# Reviewing a minibinder against a Paracoccaceae N-acetyltransferase domain-containing protein

The target is an N-acetyltransferase domain-containing protein from Paracoccaceae.

Target sequence: MYLETERLVINNLSLNDLQFLTDLDSDPVVRKFIDGKVKNFDETRQYISENIDSYLQLGFGRYAVRSKEDLNPIGICGFLMENYGVDFGYRFSQSAWGRGIAKEAANSVIKYGCDQLKLKKIVGIVLPDNIASEKILISSGFTFVSMDEVWGKTIKKYEIKN

Starting binder sequence: VELTDEELEEEARKNLKAVYEFFRSRRRSASSSSSARRARRALAVILKFLQQPDDDDEWERLIRENRDELQRLFASRRR

Backbone model:
């Protein structure tokens, strides 16, 4: 896949992104709003391998989000198969925070999932205190469904029905 | 306790990742071209279900055809 926005290039994650994603997922500030569990190099390699297999088997996965200026990765955004359905999620380097990057990526990737992948339902999970992420889901067209438990944590569950 | 066909299908909808991983594992371990084709077809049925969950005859058949394995998978997860 290939998407282009005002500031971003979004394409498939590959093993060339391993060091970037290791650095991203070793940052406990980044992981705090996901599951609080950092990842090492080997865990990250396995994550990328499974994600590449997801592209092959399901036609979707998490995608690399790159600055258009130098094509260096600054985050990931996309879809993952979960027990509750297709999960939309993202995470970005702290240097990309507060610049509307996540919103720009989310809008483009959600449109791709609905229009090109023709996914009928997409789910977004957010921790209750992660107001910034919740606003991005709402601005991308998600609506609140329920409070649920995932990974032993209370979460807000949001959905888009296409 | 054995699940009815309806209960099995409902449980599969609540455990989509587990169902996907089950068929992905069978594809990766397939030792013949016919077993590889069956596993690939199952994964395609899962994708079609994600796109058209209300038109799901193939999905329901896939779940029924794998009842024993899926029921064991879901029973271990209900604890």
């Amino acid at each position: 896949m290939y998407l282009e926005t005002e500031r971003l290039v979004i394409n498939n994650l590959s093993l060339n992104d391993l060091q970037f994603l290791t650095d991203l997922d070793s940052d406990p500030v980044v992981r705090k709003f996901i599951d609080g569990k950092v990842k090492n190099f080997d865990e990250t390699r396995q994550y990328i391998s499974e994600n590449i297999d997801s592209y092959l088997q399901l036609g979707f996965g998490r995608y690399a989000v790159r600055s258009k200026e130098d094509l260096n990765p600054i985050g990931i955004c996309g879809f993952l198969m979960e027990n509750y359905g297709v999960d939309f999620g993202y995470r970005f380097s702290q240097s990309a925070w507060g610049r509307g990057i996540a919103k720009e990526a989310a809008n483009s990737v959600i449109k791709y999932g609905c229009d090109q992948l023709k996914l009928k339902k997409i789910v977004g999970i957010v921790l209750p205190d992660n107001i910034a992420s919740e606003k991005i889901l709402i601005s991308s067209g998600f609506t609140f469904v329920s409070m649920d438990e995932v990974w032993g944590k209370t979460i807000k569950k949001y959905e888009i029905k296409n | 306790v054995e699940l009815t066909d309806e209960e099995l299908e409902e449980e599969a909808r609540k455990n989509l990742k587990a169902v996907y991983e089950f068929f992905r594992s069978r594809r990766r371990s397939a030792s013949s071209s016919s077993s590889a084709r069956r596993a690939r077809r199952a994964l395609a049925v899962i994708l079609k279900f994600l796109q058209q969950p209300d038109d799901d005859d193939e999905w329901e058949r896939l779940i029924r055809e794998n009842r024993d394995e899926l029921q064991r998978l879901f029973a271990s997860r209900r604890r």

Every structure and binding outcome here is a computed prediction, and none has been measured in an experiment.

## Mutant 1: Y20N

Y20N, in the binder's second helix, makes the modelled interaction much weaker than that of the starting design. The tyrosine rests against the target's L58 and M81, two nonpolar side chains that suit an aromatic ring. Asparagine still reaches M81 and forms a hydrogen bond to target Q57, but it gives up L58, while binder R27 and L43 stop packing against Q57. The new bond appears to be a poor trade for the ring's broad surface.

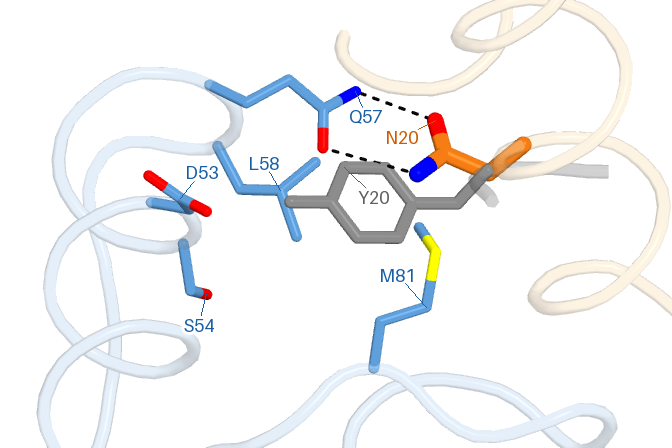
Y20N, with the old side chain in gray, the new one in orange, and target D53, S54, Q57, L58 and M81 in blue. Only one of the repeated predictions is pictured each time, with dashes for its possible hydrogen bonds; the text follows the consensus of the predictions, so the two can differ.

## Mutant 2: Y20R

With Y20R at the same position, the modelled interaction also gets much weaker. The mutant cannot be placed reliably on the target, so there are no new contacts to interpret. Arginine is long but ends in a charge, which suggests that reach alone cannot replace a ring lying against target L58 and M81.

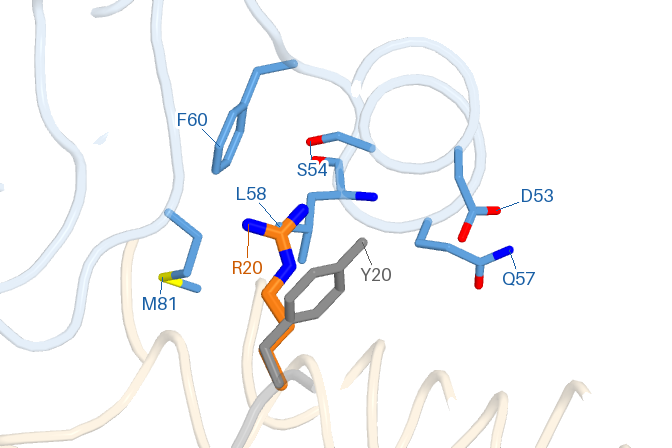
Y20R laid onto the earlier design's pose, beside target D53, S54, Q57, L58, F60 and M81.

## Mutant 3: Q51D

The substitution Q51D, in the loop after the binder's third helix, weakens the modelled interaction sharply. Glutamine makes a hydrogen bond to the backbone of target L117. Aspartate is shorter, negatively charged and without an amide to donate such a bond. Any of these differences could matter, but the mutant's pose is too uncertain to tell.

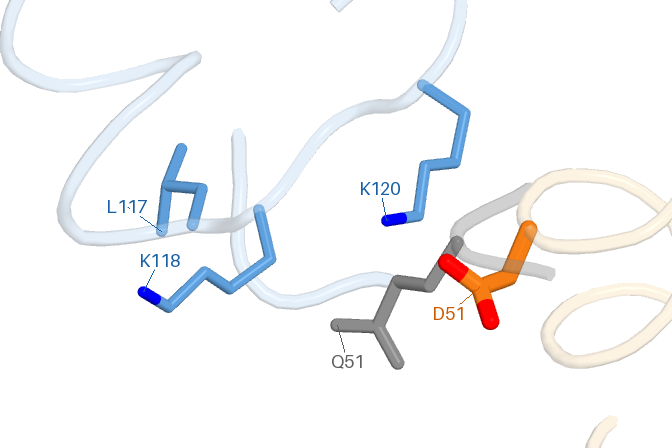
Q51D near target L117, K118 and K120.

## Mutant 4: L43Q

L43Q, in the binder's third helix, gives a much weaker modelled interaction. Leucine lies against target Q57, whereas the new glutamine only grazes it. Although Q57 has a polar tip, the carbons of its side chain offer a packing surface, and a nonpolar neighbor may use that surface better than another amide does.

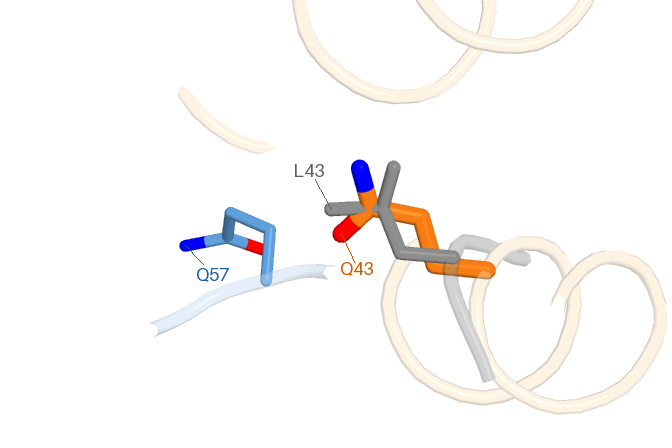
L43Q beside target Q57.

## Mutant 5: A18G

After A18G, in the binder's second helix, the modelled interaction is essentially unchanged. Both residues hydrogen-bond to target N83 through their own backbone, which probably explains why the methyl group is dispensable. The substitution is not kept, and the starting design remains the running best.

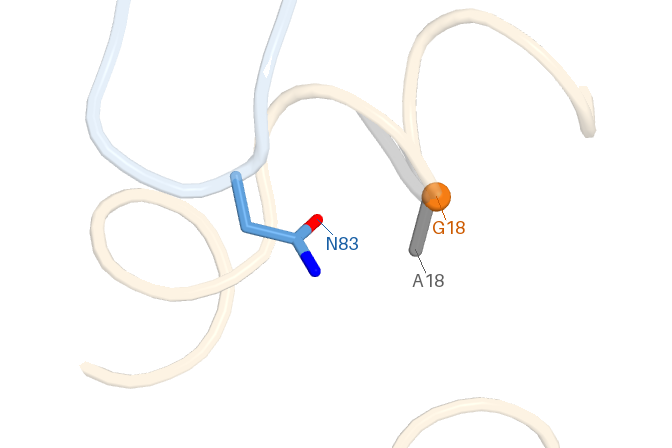
A18G next to target N83.

## Mutant 6: K14R

K14R, in the binder's first helix, makes the modelled interaction stronger. Lysine and arginine are both positively charged, and each only brushes target N83, so the contacts do not explain the gain. This mutant becomes the running best, and K14R is carried forward.

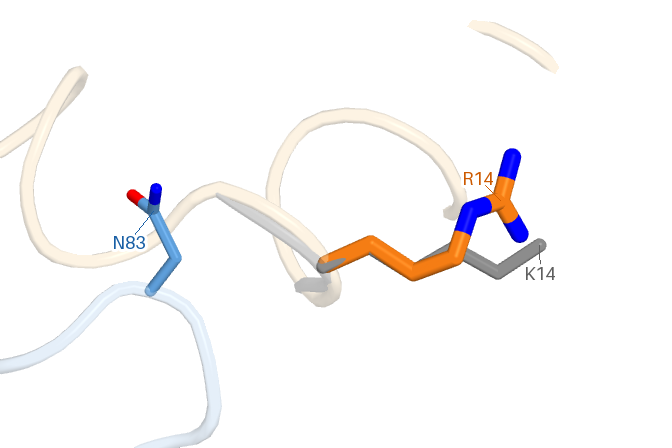
K14R shown with target N83.

## Mutant 7: L43H

When L43H is added to the running best, the modelled interaction gets weaker. Histidine keeps the leucine's packing against target Q57 and adds a hydrogen bond to that residue's backbone. Contacts shift elsewhere too: binder L16 and Q51 gain backbone bonds to target N83 and K120, while binder K17 and A18 lose theirs to target E82 and N83. The retained packing may be why histidine costs less than glutamine does, though the extra bond still leaves it short of leucine.

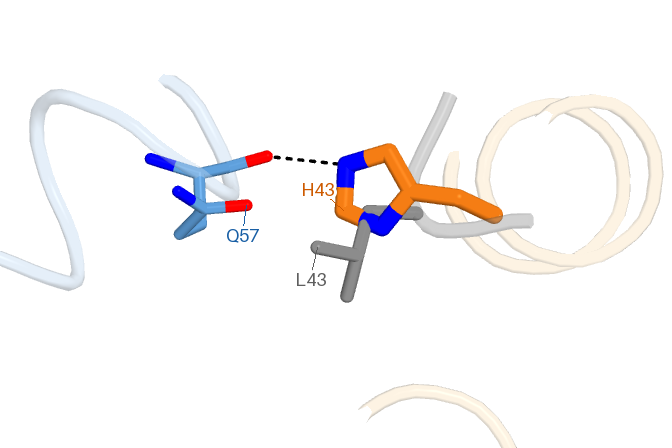
L43H alongside target Q57.

## Mutant 8: L43N

L43N leaves the modelled interaction far weaker. No dependable pose emerges, so what replaces the leucine's contact with target Q57 is unknown. Taken with glutamine and histidine, the small, polar asparagine suggests that this position needs nonpolar bulk more than hydrogen-bonding ability.

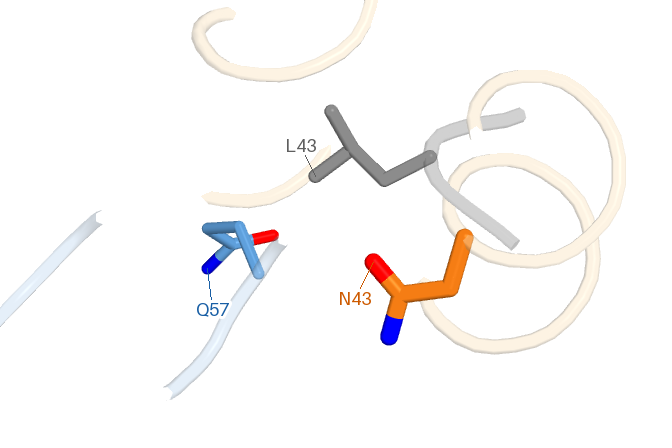
L43N with target Q57.

## Mutant 9: L47A

With L47A, in the binder's third helix, the modelled interaction gets stronger. Alanine still packs against target L58 despite its size, and the surrounding interface rearranges. Binder L16 reaches target M81, the backbone of binder F49 bonds to target K120, and binder Q52 pairs backbone to backbone with target K118. In exchange, binder R28 loses its salt bridge to target D53, binder Q51 its bond to target L117, and binder P53 its contact with K120.

One plausible reading is that the smaller side chain lets the end of the helix and the following loop settle differently against the target. The running best now carries K14R and L47A.

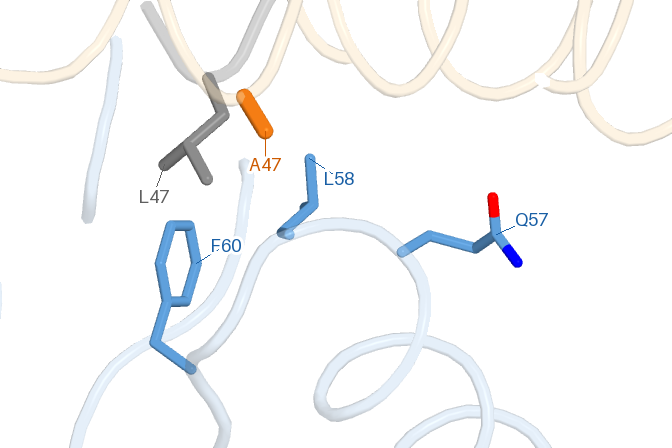
L47A near target Q57, L58 and F60.

## Mutant 10: Q51M

The loop substitution Q51M makes the modelled interaction much weaker. In the running best, binder Q51 only skims target L58 and the stretch from L117 to K120. Methionine packs against target L119 and forms a backbone bond with K120, but binder L16 and L43 lose their packing against target M81 and Q57, and binder F49 loses its bond to K120. The closer local fit seems to come at the expense of the wider interface.

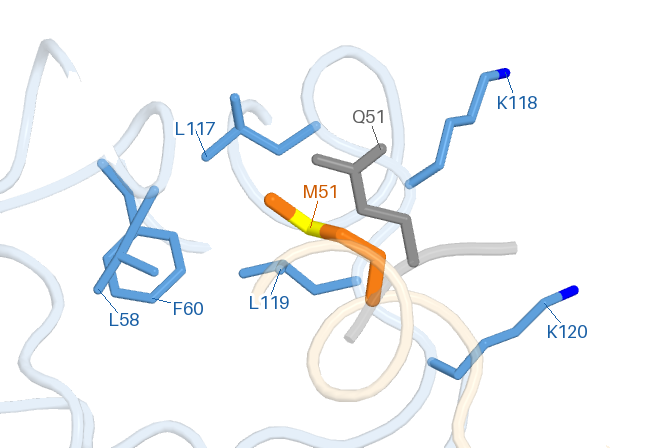
Q51M among target L58, F60, L117, K118, L119 and K120.

## Mutant 11: L50A

Shortening the side chain at the end of the binder's third helix, with L50A, greatly weakens the modelled interaction. Leucine sits against a hydrophobic cluster of target F60, M81 and V86, and its backbone bonds to that of target K120. Alanine keeps only M81. Binder Q51 picks up contacts nearby, but binder F49 and Q52 lose their backbone bonds to target K120 and K118. Unlike position 47, this site appears to need a large side chain, both to cover the cluster and to hold the adjoining backbone in place.

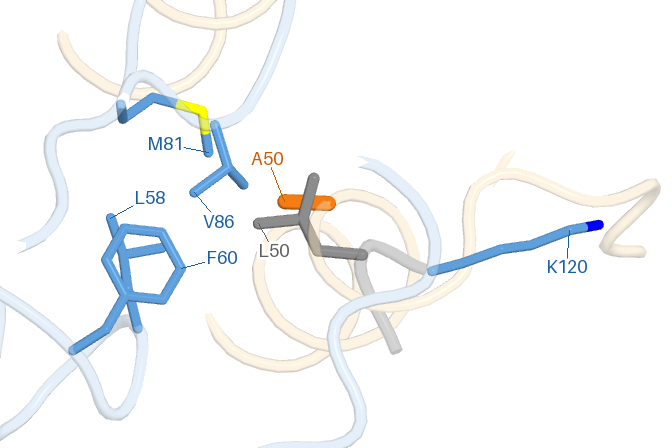
L50A with target L58, F60, M81, V86 and K120.

## Mutant 12: L43Q

L43Q, now combined with K14R and L47A, again yields a much weaker modelled interaction. Where leucine meets target Q57, glutamine holds no lasting contact. Binder Q51 gains a bond to the backbone of target L58, but the losses include binder R27's salt bridge to target D53 and binder Q52's backbone bond to target K118. The preference for leucine thus holds on both backgrounds, consistent with a need for nonpolar packing.

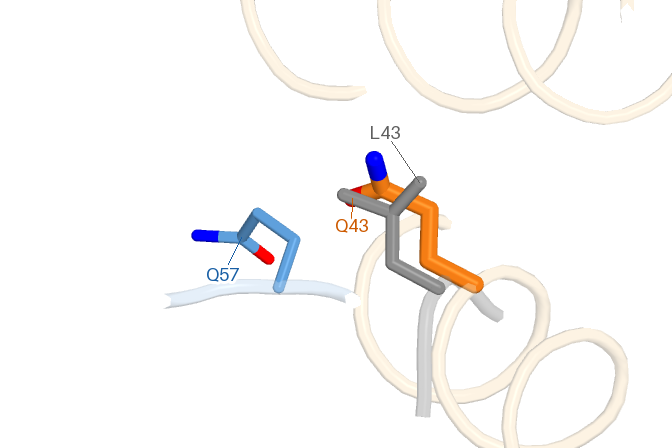
L43Q next to target Q57.

## Mutant 13: Q52N

With Q52N, in the loop after the binder's third helix, the modelled interaction weakens. Glutamine lies against target K118, K120 and N162, with hydrogen bonds to the backbones of K118 and N162. Asparagine retains only the K120 packing. A new salt bridge between binder K17 and target E82 is among the changes elsewhere, but these do not make up the loss. Both side chains end in an amide, so the likely issue is reach, as asparagine is one carbon shorter.

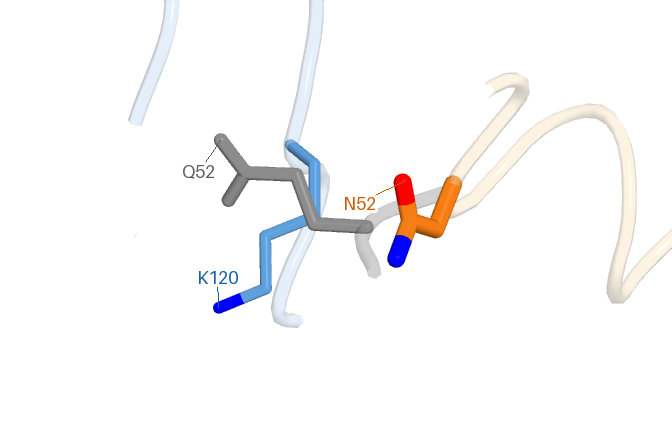
Q52N beside target K120, with the old binder laid onto the new pose.

## Mutant 14: Q51E

Q51E swaps an amide for an acid of similar shape, and the modelled interaction gets far weaker. Glutamate packs against target K118, which glutamine touches only lightly, while binder Q52 loses its packing and backbone bond there. Binder F49 also loses its bond to target K120, although binder R28 and P53 regain their earlier contacts.

The nearby target lysines evidently do not make an acid favorable here. Since neutral methionine fares badly too, charge is unlikely to be the whole reason, and glutamine may best accommodate the contacts of its neighbors.

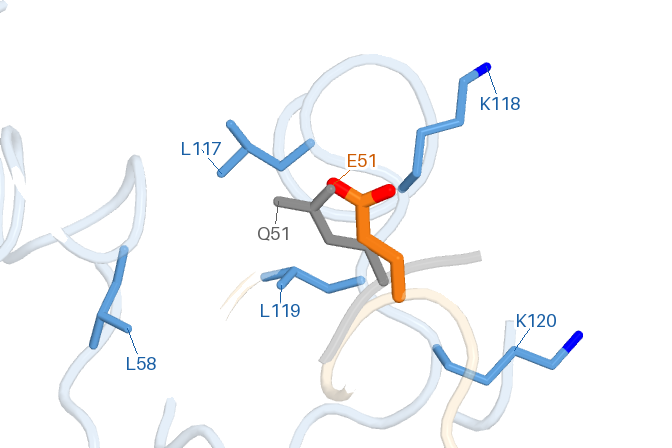
Q51E near target L58, L117, K118, L119 and K120.

## Mutant 15: I46V

The conservative substitution I46V, in the binder's third helix, produces a weaker modelled interaction. Either residue makes only glancing contact with target L58 and M81. The differences lie farther along the binder, where F49 and Q52 lose their backbone bonds to target K120 and K118, and binder Q51 and P53 return to the contacts they make in the starting design. Isoleucine's extra carbon may indirectly support the arrangement that appears with L47A.

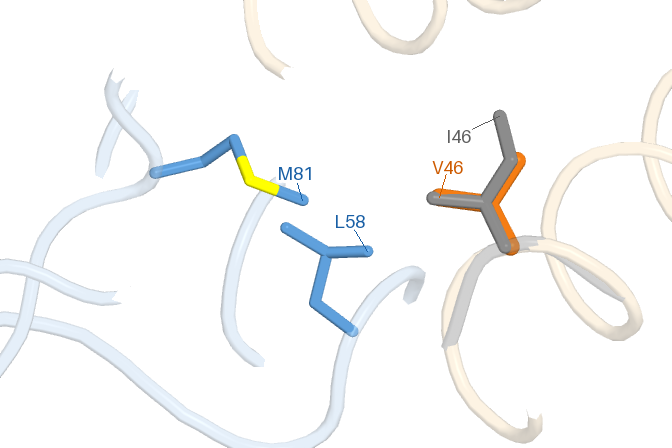
I46V beside target L58 and M81.

## Mutant 16: E2R

Reversing a charge near the binder's N-terminus with E2R leaves the modelled interaction about the same. Neither residue has a persistent contact with the target, which fits the result, although binder Q52 does lose its packing against target K118. The substitution is not carried forward.

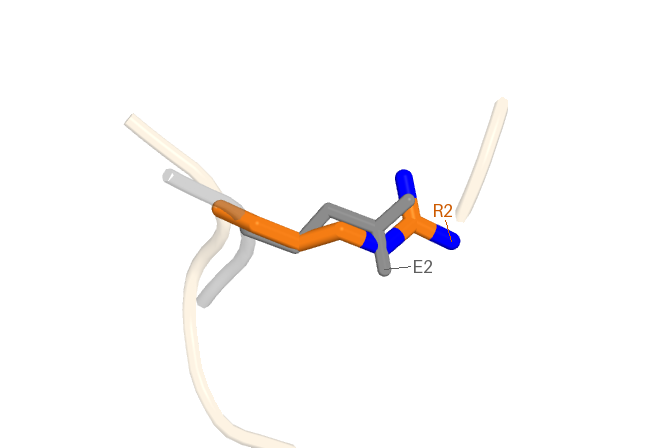
E2R, with no target residue close enough to be drawn.

## Mutant 17: N15H

N15H, in the loop between the binder's first two helices, weakens the modelled interaction. Both side chains make only marginal contact with target N83. Elsewhere, binder Q51 regains its bond to target L117 and binder Q52 stops packing against target K118, but these shifts offer no clear explanation. The running best keeps N15.

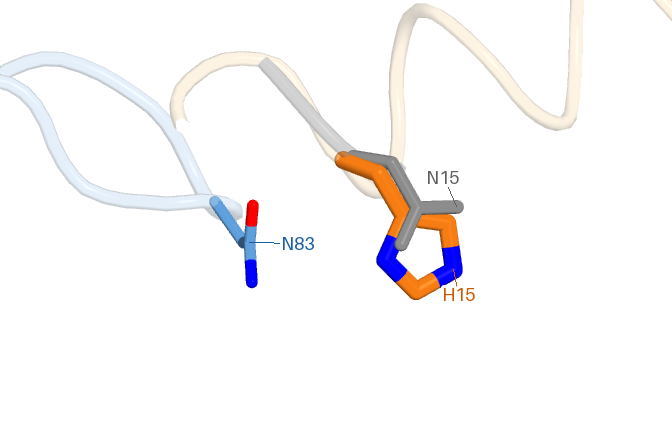
N15H near target N83.

## The final design

The best design overall carries K14R and L47A. Its modelled interaction is stronger than that of the starting design, and its interface is predicted with confidence.

Final binder sequence: VELTDEELEEEARRNLKAVYEFFRSRRRSASSSSSARRARRALAVIAKFLQQPDDDDEWERLIRENRDELQRLFASRRR

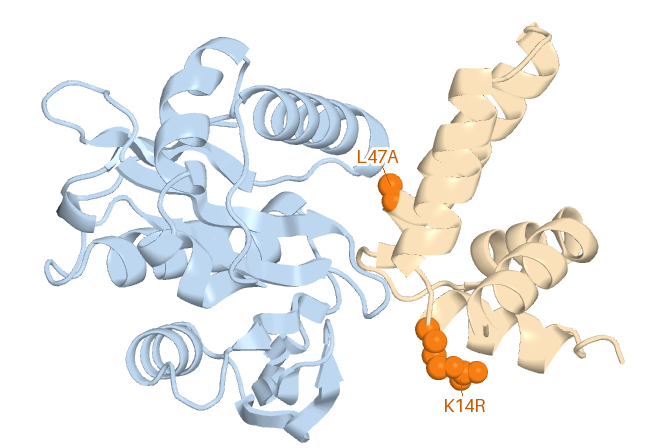
The whole final complex, with the target in pale blue, the binder in pale orange, and the side chains changed by K14R and L47A as orange spheres.

## What this target wants from a binder

The predictions favor large side chains with nonpolar surface over the target's hydrophobic patch: an aromatic ring at binder position 20 against target L58 and M81, and leucine at binder position 50 against target F60, M81 and V86. Binder position 43 prefers leucine even though its partner, target Q57, is polar. More bulk is not always favored, since alanine does better than leucine at binder position 47, while isoleucine does better than valine at 46.

Polar contacts surround this core in the final model. The binder's backbone from L16 to A18 bonds to target E82 and N83, and that of binder F49, L50 and Q52 to target K118 and K120. Glutamine is favored at binder positions 51 and 52, and arginine over lysine at 14, the last for no evident reason. Binder R24 and R27 form salt bridges with target D53, as binder D54 and D56 do with target K120, though no mutant tests these residues directly.

The predictions argue against small polar or charged replacements at binder position 20, polar ones at 43, an acid or methionine at 51, histidine at 15, and shorter side chains at 46, 50 or 52. They also favor judging a substitution across the whole interface, since a new local contact can accompany a weaker modelled interaction.